The site on this DUF427 domain-containing protein from Alcanivoracaceae posed a mixed chemical problem. An exposed strand offered backbone groups for hydrogen bonding, among hydrophobic side chains flanked by histidines, an asparagine and an aspartate. A binder had to cover the nonpolar surface without leaving polar groups buried and unpaired.

Target sequence: MKAIWQGHVLAASNHVIFMGGQHFFPPESVRRNFLVPSERRTRDDWRGEICYFHLQSEDRQITDAAWYYPAPVDDVAAISGYIAFGEGVVIGH

Starting design, an 88-residue minibinder: MLEKLKEVIKRVEEAIERFKKEKGVEVIIASMYFELIRDEGEIIIIIHIFIEPIEEKLKEELERELMKIAEEFNVKISLEMVPKRKNR

Predicted complex (target, then binder):
Amino acid sequence: MKAIWQGHVLAASNHVIFMGGQHFFPPESVRRNFLVPSERRTRDDWRGEICYFHLQSEDRQITDAAWYYPAPVDDVAAISGYIAFGEGVVIGH
Amino acid sequence: MLEKLKEVIKRVEEAIERFKKEKGVEVIIASMYFELIRDEGEIIIIIHIFIEPIEEKLKEELERELMKIAEEFNVKISLEMVPKRKNR
Repeated sequence: MKAIWQGHVLAASNHVIFMGGQHFFPPESVRRNFLVPSERRTRDDWRGEICYFHLQSEDRQITDAAWYYPAPVDDVAAISGYIAFGEGVVIGH
Repeated sequence: MLEKLKEVIKRVEEAIERFKKEKGVEVIIASMYFELIRDEGEIIIIIHIFIEPIEEKLKEELERELMKIAEEFNVKISLEMVPKRKNR
């Protein structure tokens, strides 16, 4: 599976987890040079605290366009640290 | 759970490599992903595997090998062929 933005491959892995309508990429599969840490924190009633990244290229930024769960609840612990991407990112083969 | 998913992928990759050698055929994995579905308080795990086209009979034989892994790990496995450059 690949995550593509502006023709850039943000992430590629065969270990992607699809759950709750979202594609979660292993953190080691993600190209961090497109990610800028965000100060935003929210909480998902089902999975716990959510931390965010901005997507950044040379000429564009999308605010809070990627996220992860640093400490999800036990029955979804498999996605701990896995990164999901928002609208504007194309997921494909 | 994450260790189970990693082990299943390892077993799938090993089975595909053995199949390639035994049948003398090329099998190219286009992609794989896990689908996790919460159903009645349990998690259902589906491994989706996409390969470049091969003979249908060979695909069926590969599916039978992968189903042994599915039963061993109590998961589901889906094997599909993904045409590349259909208009080429």

Every structure and binding outcome here was computed, and nothing was measured.

At the start, the binder's first strand paired with the target's strand through backbone hydrogen bonds from binder Phe34 to target Val16 and Phe18, and from binder Leu36 to target Phe18. The binder's first helix lay against target His15 and Ile17. Each candidate was made from, and compared with, the best design up to that point, called the working design.

## Candidate 1: positions 34 and 43

Phe34Lys in the first strand and Ile43Gln in the second made predicted affinity fall sharply. Besides pairing strands, binder Phe34 had rested against target His15 and Ile17, while binder Ile43 had grazed target Asp75. The candidate had no reliable bound pose. A charge beside a hydrophobic patch may have been costly, but neither substitution was tested alone.

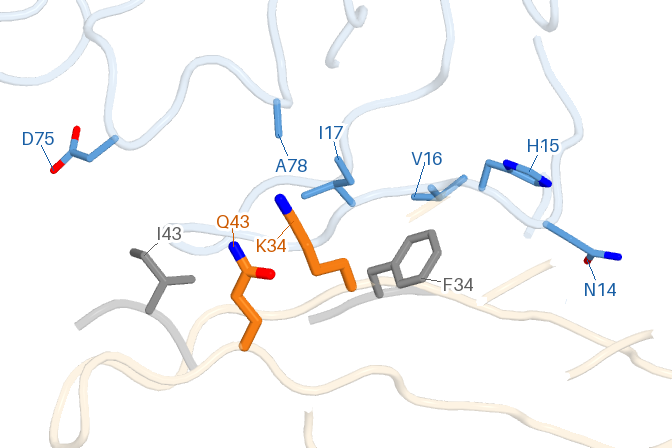
Phe34Lys and Ile43Gln are overlaid on the earlier pose, with old side chains gray, new ones orange, and target residues including His15, Ile17 and Asp75 blue. The close-ups each come from a single predicted structure, whose polar contacts are dashed; the description keeps to bonds found in a majority of the models.

## Candidate 2: position 63

With Glu63Lys, in the second helix, the binder was predicted to bind far worse. The glutamate had made no consistent contact with the target, yet after the charge reversal the binder could not be placed with confidence. The contacts did not explain this.

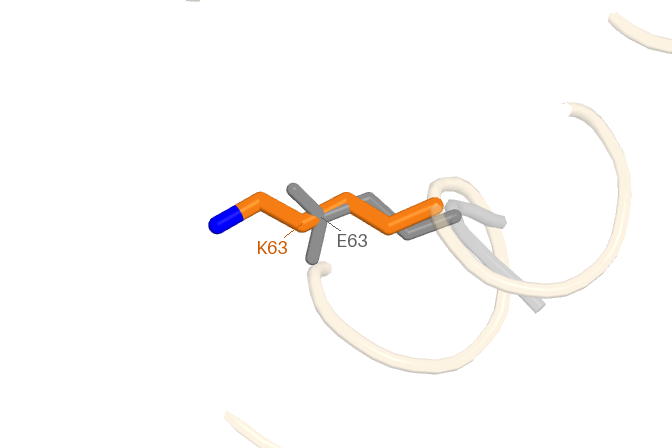
Glu63Lys is overlaid on the earlier pose, with no target residue near enough to draw.

## Candidate 3: position 82

Val82Tyr, in the third strand, brought a large fall in predicted affinity. The valine had only brushed target His93, and with tyrosine no dependable complex emerged. The larger ring may not have fitted where a compact, branched side chain had been.

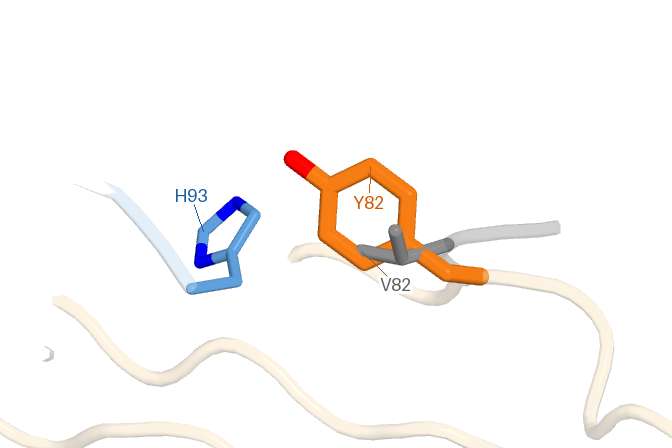
Val82Tyr is overlaid on the earlier pose beside target His93.

## Candidate 4: position 35

Predicted affinity fell steeply with Glu35His, in the first strand. The glutamate had lain against target Phe18, whereas the histidine candidate found no convincing pose. Either the lost negative charge or the exchange of a flexible chain for a ring could have been responsible.

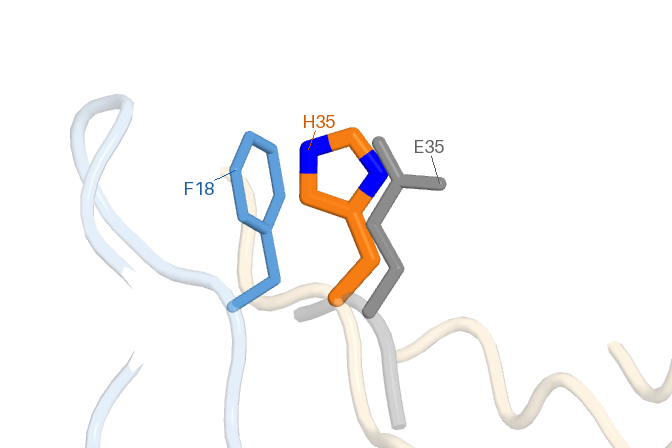
Glu35His is shown with target Phe18.

## Candidate 5: positions 32 and 50

The candidate combining Met32Ile in the first strand with Phe50Glu in the second was predicted to bind much worse. Binder Met32 had touched target Asn14 and hydrogen-bonded to it through its own backbone, and binder Phe50 had leaned on target His93. No trustworthy pose remained, so the effects of branching at one position and charge at the other could not be separated.

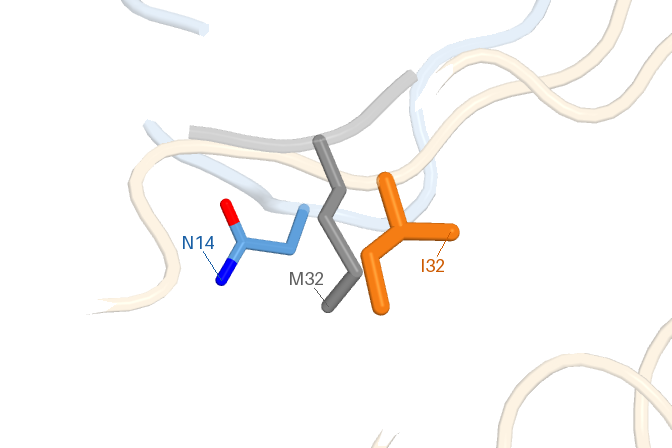
Met32Ile is overlaid on the earlier pose next to target Asn14.

## Candidate 6: positions 9 and 36

Ile9Leu in the first helix and Leu36Met in the first strand lowered predicted affinity. Binder Ile9 had met target His15, and binder Leu36 had sat against target Ile17 and Met19. Both substitutions preserved hydrophobic character, yet the pose became uncertain, suggesting that shape mattered at one or both positions.

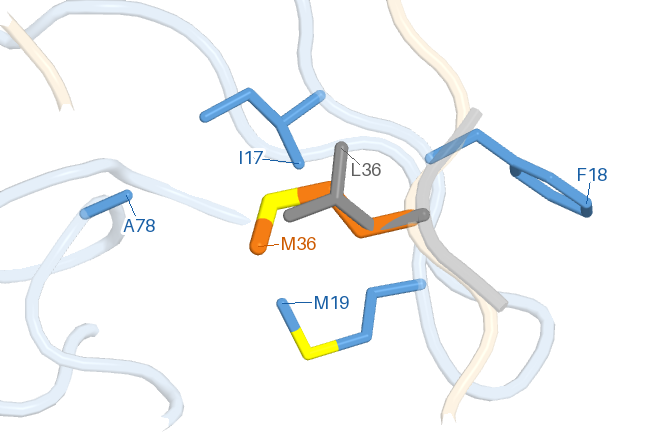
Leu36Met is shown among target Ile17, Phe18, Met19 and Ala78.

## Candidate 7: position 32

Met32Thr left predicted affinity about the same. Threonine kept the hydrogen bond from the binder's backbone to target Asn14 and replaced methionine's packing with a bond to that residue's backbone. Binder Leu2 gained contact with target Tyr82, but binder Leu5 and Ile9 parted from target Ile17 and His15. These changes may have cancelled out, and the starting sequence remained the working design.

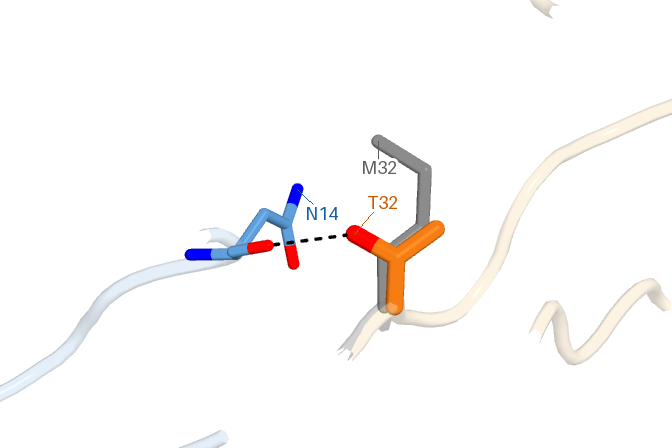
Met32Thr is shown beside target Asn14.

## Candidate 8: position 85

Predicted affinity rose with Arg85Glu, in the loop near the binder's C-terminus. Neither side chain held a steady contact with the target, but elsewhere binder Ser31 gained contact with target Met1, and binder Ile43 settled against target Asp75. The benefit was presumably indirect, perhaps through overall charge or the binder's own conformation. This candidate became the working design.

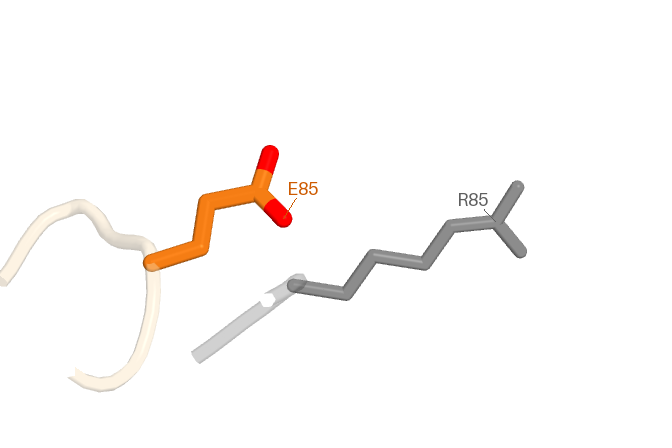
Arg85Glu is shown with the old binder overlaid on the new pose and no target residue near enough to draw.

## Candidate 9: positions 38 and 50

Arg38Ala in the first strand, together with Phe50Met, made predicted affinity fall greatly. Binder Arg38 had formed a salt bridge with target Asp75 and lain against target Trp46, and binder Phe50 had met target His93. The new complex could not be modelled confidently. Alanine's lack of charge and reach was a plausible cause, though the methionine may have contributed.

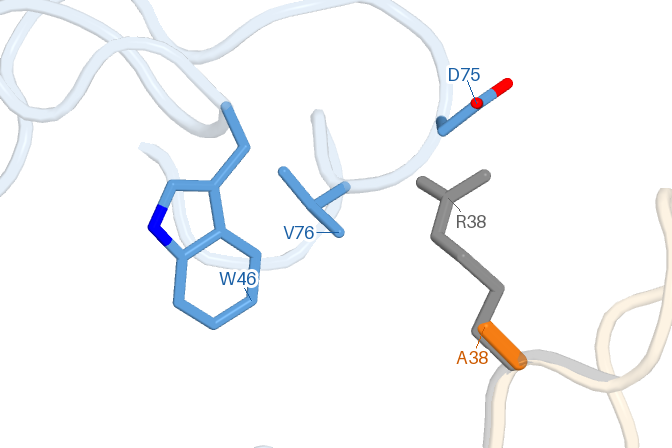
Arg38Ala is shown with target Trp46, Asp75 and Val76.

## Candidate 10: positions 2 and 9

With Leu2Lys and Ile9His, both in the first helix, the binder was predicted to bind better. Lysine kept leucine's contacts with target Ala78 and Tyr82 and added a hydrogen bond to the backbone of target Ser80. Histidine kept the contact with target His15, while also touching target Asn14 and bonding to its backbone. Binder Phe34 lost its packing against target His15 and Ile17.

Side chains able both to pack and to satisfy backbone groups seemed to suit these parts of the target, though neither substitution could be credited alone. Both entered the working design.

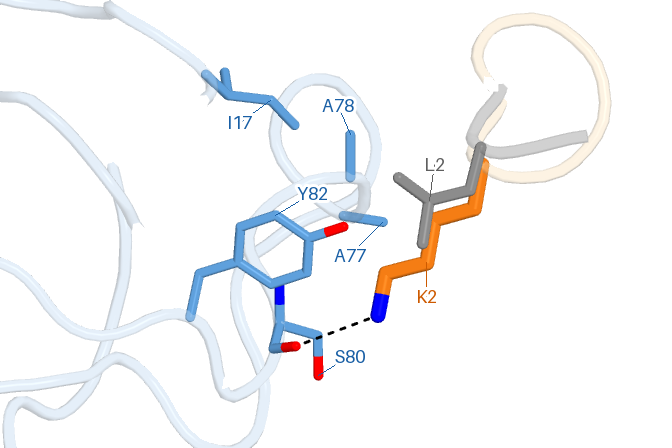
Leu2Lys is shown with target residues including Ala78, Ser80 and Tyr82.

## Candidate 11: position 50

Predicted affinity was essentially unchanged by Phe50Asn. Asparagine lay against target His93 as phenylalanine had, and binder His9 gained a hydrogen bond to target His15. An aromatic ring therefore appeared dispensable here, but the substitution was not carried forward.

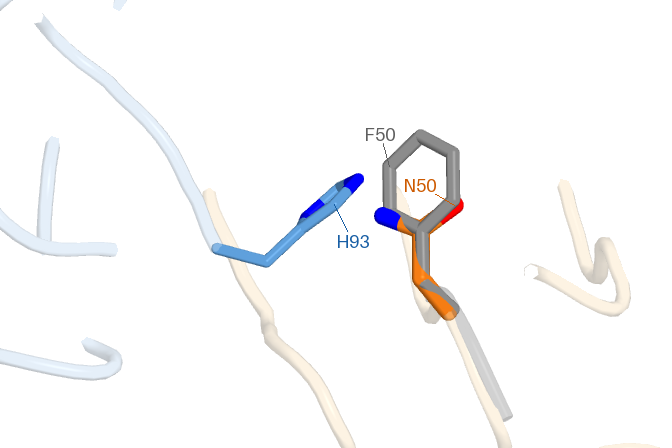
Phe50Asn is shown beside target His93.

## Candidate 12: positions 9 and 31

His9Thr, paired with Ser31Val in the first strand, sent predicted affinity far down. Threonine still touched target His15 but lost histidine's packing and hydrogen bond with target Asn14. Valine, lacking serine's hydroxyl, touched target His93 without bonding to it and no longer met target Met1.

The backbone bond from binder Met32 to target Asn14 also disappeared, as did the contact of binder Phe50 with target His93. Binder Phe34 regained target His15 and Ile17, which apparently did not make up for the missing polar contacts.

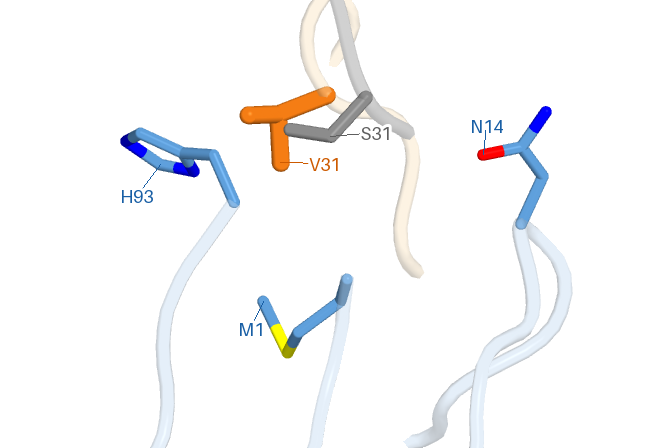
Ser31Val is shown with target Met1, Asn14 and His93.

## Candidate 13: positions 5 and 32

Leu5Val in the first helix and Met32Asn gave a candidate predicted to bind far worse. The shorter valine lost leucine's contact with target Ile17, and asparagine stayed against target Asn14 without the backbone hydrogen bond. Also gone were the bond from binder Lys2 to target Ser80, the packing of binder His9 against target Asn14, and the salt bridge from binder Arg38 to target Asp75. Such scattered losses suggested that the whole binder had shifted.

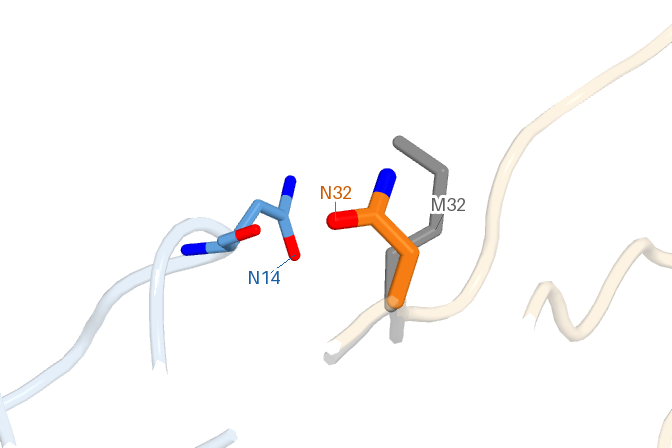
Met32Asn is shown next to target Asn14.

## Candidate 14: position 50

Phe50Gln caused a steep fall in predicted affinity. Glutamine only skimmed target His93, and binder Met32 lost its backbone bond to target Asn14, although binder His9 gained a bond to target His15. Since asparagine had been tolerated, polarity alone was an unlikely cause. Glutamine's extra methylene may have positioned the amide poorly.

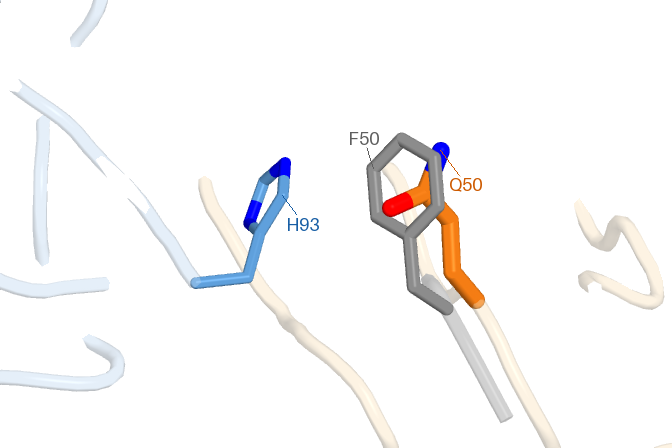
Phe50Gln is shown with target His93.

## Candidate 15: positions 30 and 33

Predicted affinity fell heavily with Ala30Ser and Tyr33Asn, both in the first strand. Binder Ala30 had had no lasting target contact, whereas binder Tyr33 had covered target Met1, Val16 and Phe18. No credible pose was found. Removing the ring from that hydrophobic patch seemed the likelier cause, although it was not isolated.

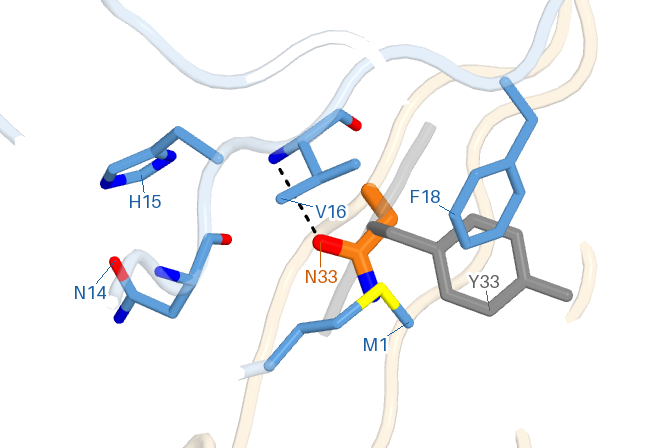
Tyr33Asn is shown with target residues including Met1, Val16 and Phe18.

## Candidate 16: positions 32 and 33

The binder carrying Met32Asn and Tyr33Phe was predicted to bind much worse. Phenylalanine preserved tyrosine's contacts with target Met1, Val16 and Phe18, but asparagine hardly reached target Asn14 and lost the backbone bond. Binder His9 also stopped packing against target Asn14, while binder Lys2 gained packing against target Ser80. The contacts pointed toward position 32, without excluding a role for the tyrosine hydroxyl.

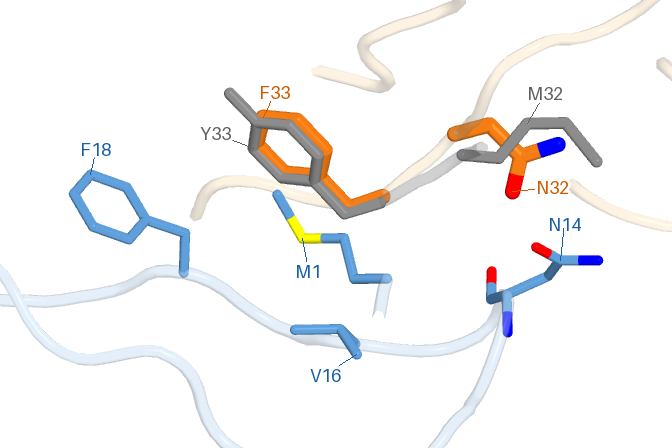
Tyr33Phe and Met32Asn are shown with target Met1, Asn14, Val16 and Phe18.

## Candidate 17: positions 2 and 84

Lys2Leu, with Lys84Pro in the C-terminal loop, made predicted affinity rise. The restored leucine touched target Ala78 but gave up lysine's contacts with target Tyr82 and Ser80. Position 84 had no stable target contact before or after, and binder His9 gained a hydrogen bond to target His15. Removing two positive charges or stiffening the loop might have helped, but the contacts did not settle the matter. Both substitutions were carried forward.

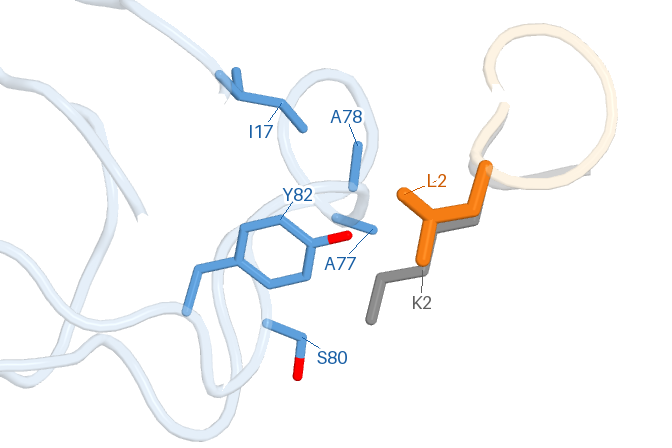
Lys2Leu is shown with target residues including Ala78, Ser80 and Tyr82.

## Candidate 18: position 32

With Met32His, predicted affinity fell sharply. Histidine touched target Asn14 and bonded to its backbone, but the bond from the binder's own backbone was lost. Binder His9 also lost its bond to the backbone of target Asn14, so the two histidines may have competed for one partner.

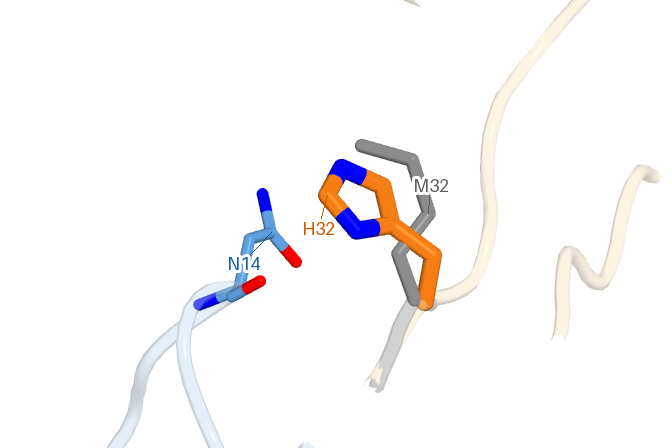
Met32His is shown beside target Asn14.

## Candidate 19: position 34

The Phe34Asp candidate was predicted to bind far worse. Phenylalanine had made backbone hydrogen bonds with target Val16 and Phe18, and with aspartate no reliable pose remained. Although those bonds did not involve the side chain, aspartate's low strand propensity and the cost of burying its charge may have disrupted the pairing.

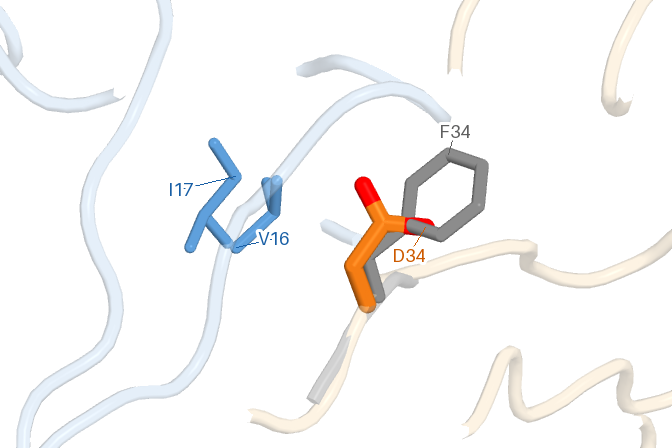
Phe34Asp is overlaid on the earlier pose near target Val16 and Ile17.

## The resulting design

Candidate 17 was the best overall, with a confidently modelled interface, and was predicted to bind far better than the start. It differed from the start by Ile9His, Lys84Pro and Arg85Glu.

Final sequence: MLEKLKEVHKRVEEAIERFKKEKGVEVIIASMYFELIRDEGEIIIIIHIFIEPIEEKLKEELERELMKIAEEFNVKISLEMVPPEKNR

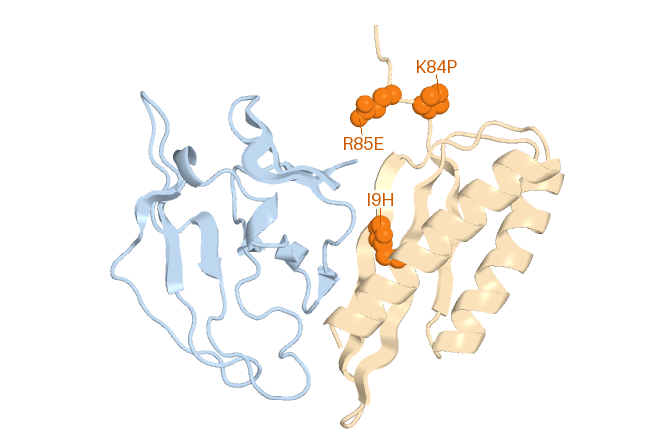
The whole final complex is shown with the target pale blue, the binder pale orange, and side chains that differ from the start as orange spheres.

## What the target wanted

The predictions favored a binder strand paired with target Val16 and Phe18, carrying an aromatic ring at position 33, phenylalanine at 34 and leucine at 36, with binder Leu5 covering target Ile17. Around this core they favored specific polar partners: binder His9 for target Asn14 and His15, binder Ser31 for target His93, and binder Arg38 for target Asp75. Much of that evidence came from paired substitutions.

Binder position 32 accepted methionine or threonine, which both kept the backbone bond to target Asn14, and position 50 accepted phenylalanine or asparagine against target His93. Away from the interface, glutamate was preferred to lysine at 63 and to arginine at 85. On the evidence of single substitutions, the predictions argued against aspartate at 34, histidine at 32 or 35, glutamine at 50 and tyrosine at 82.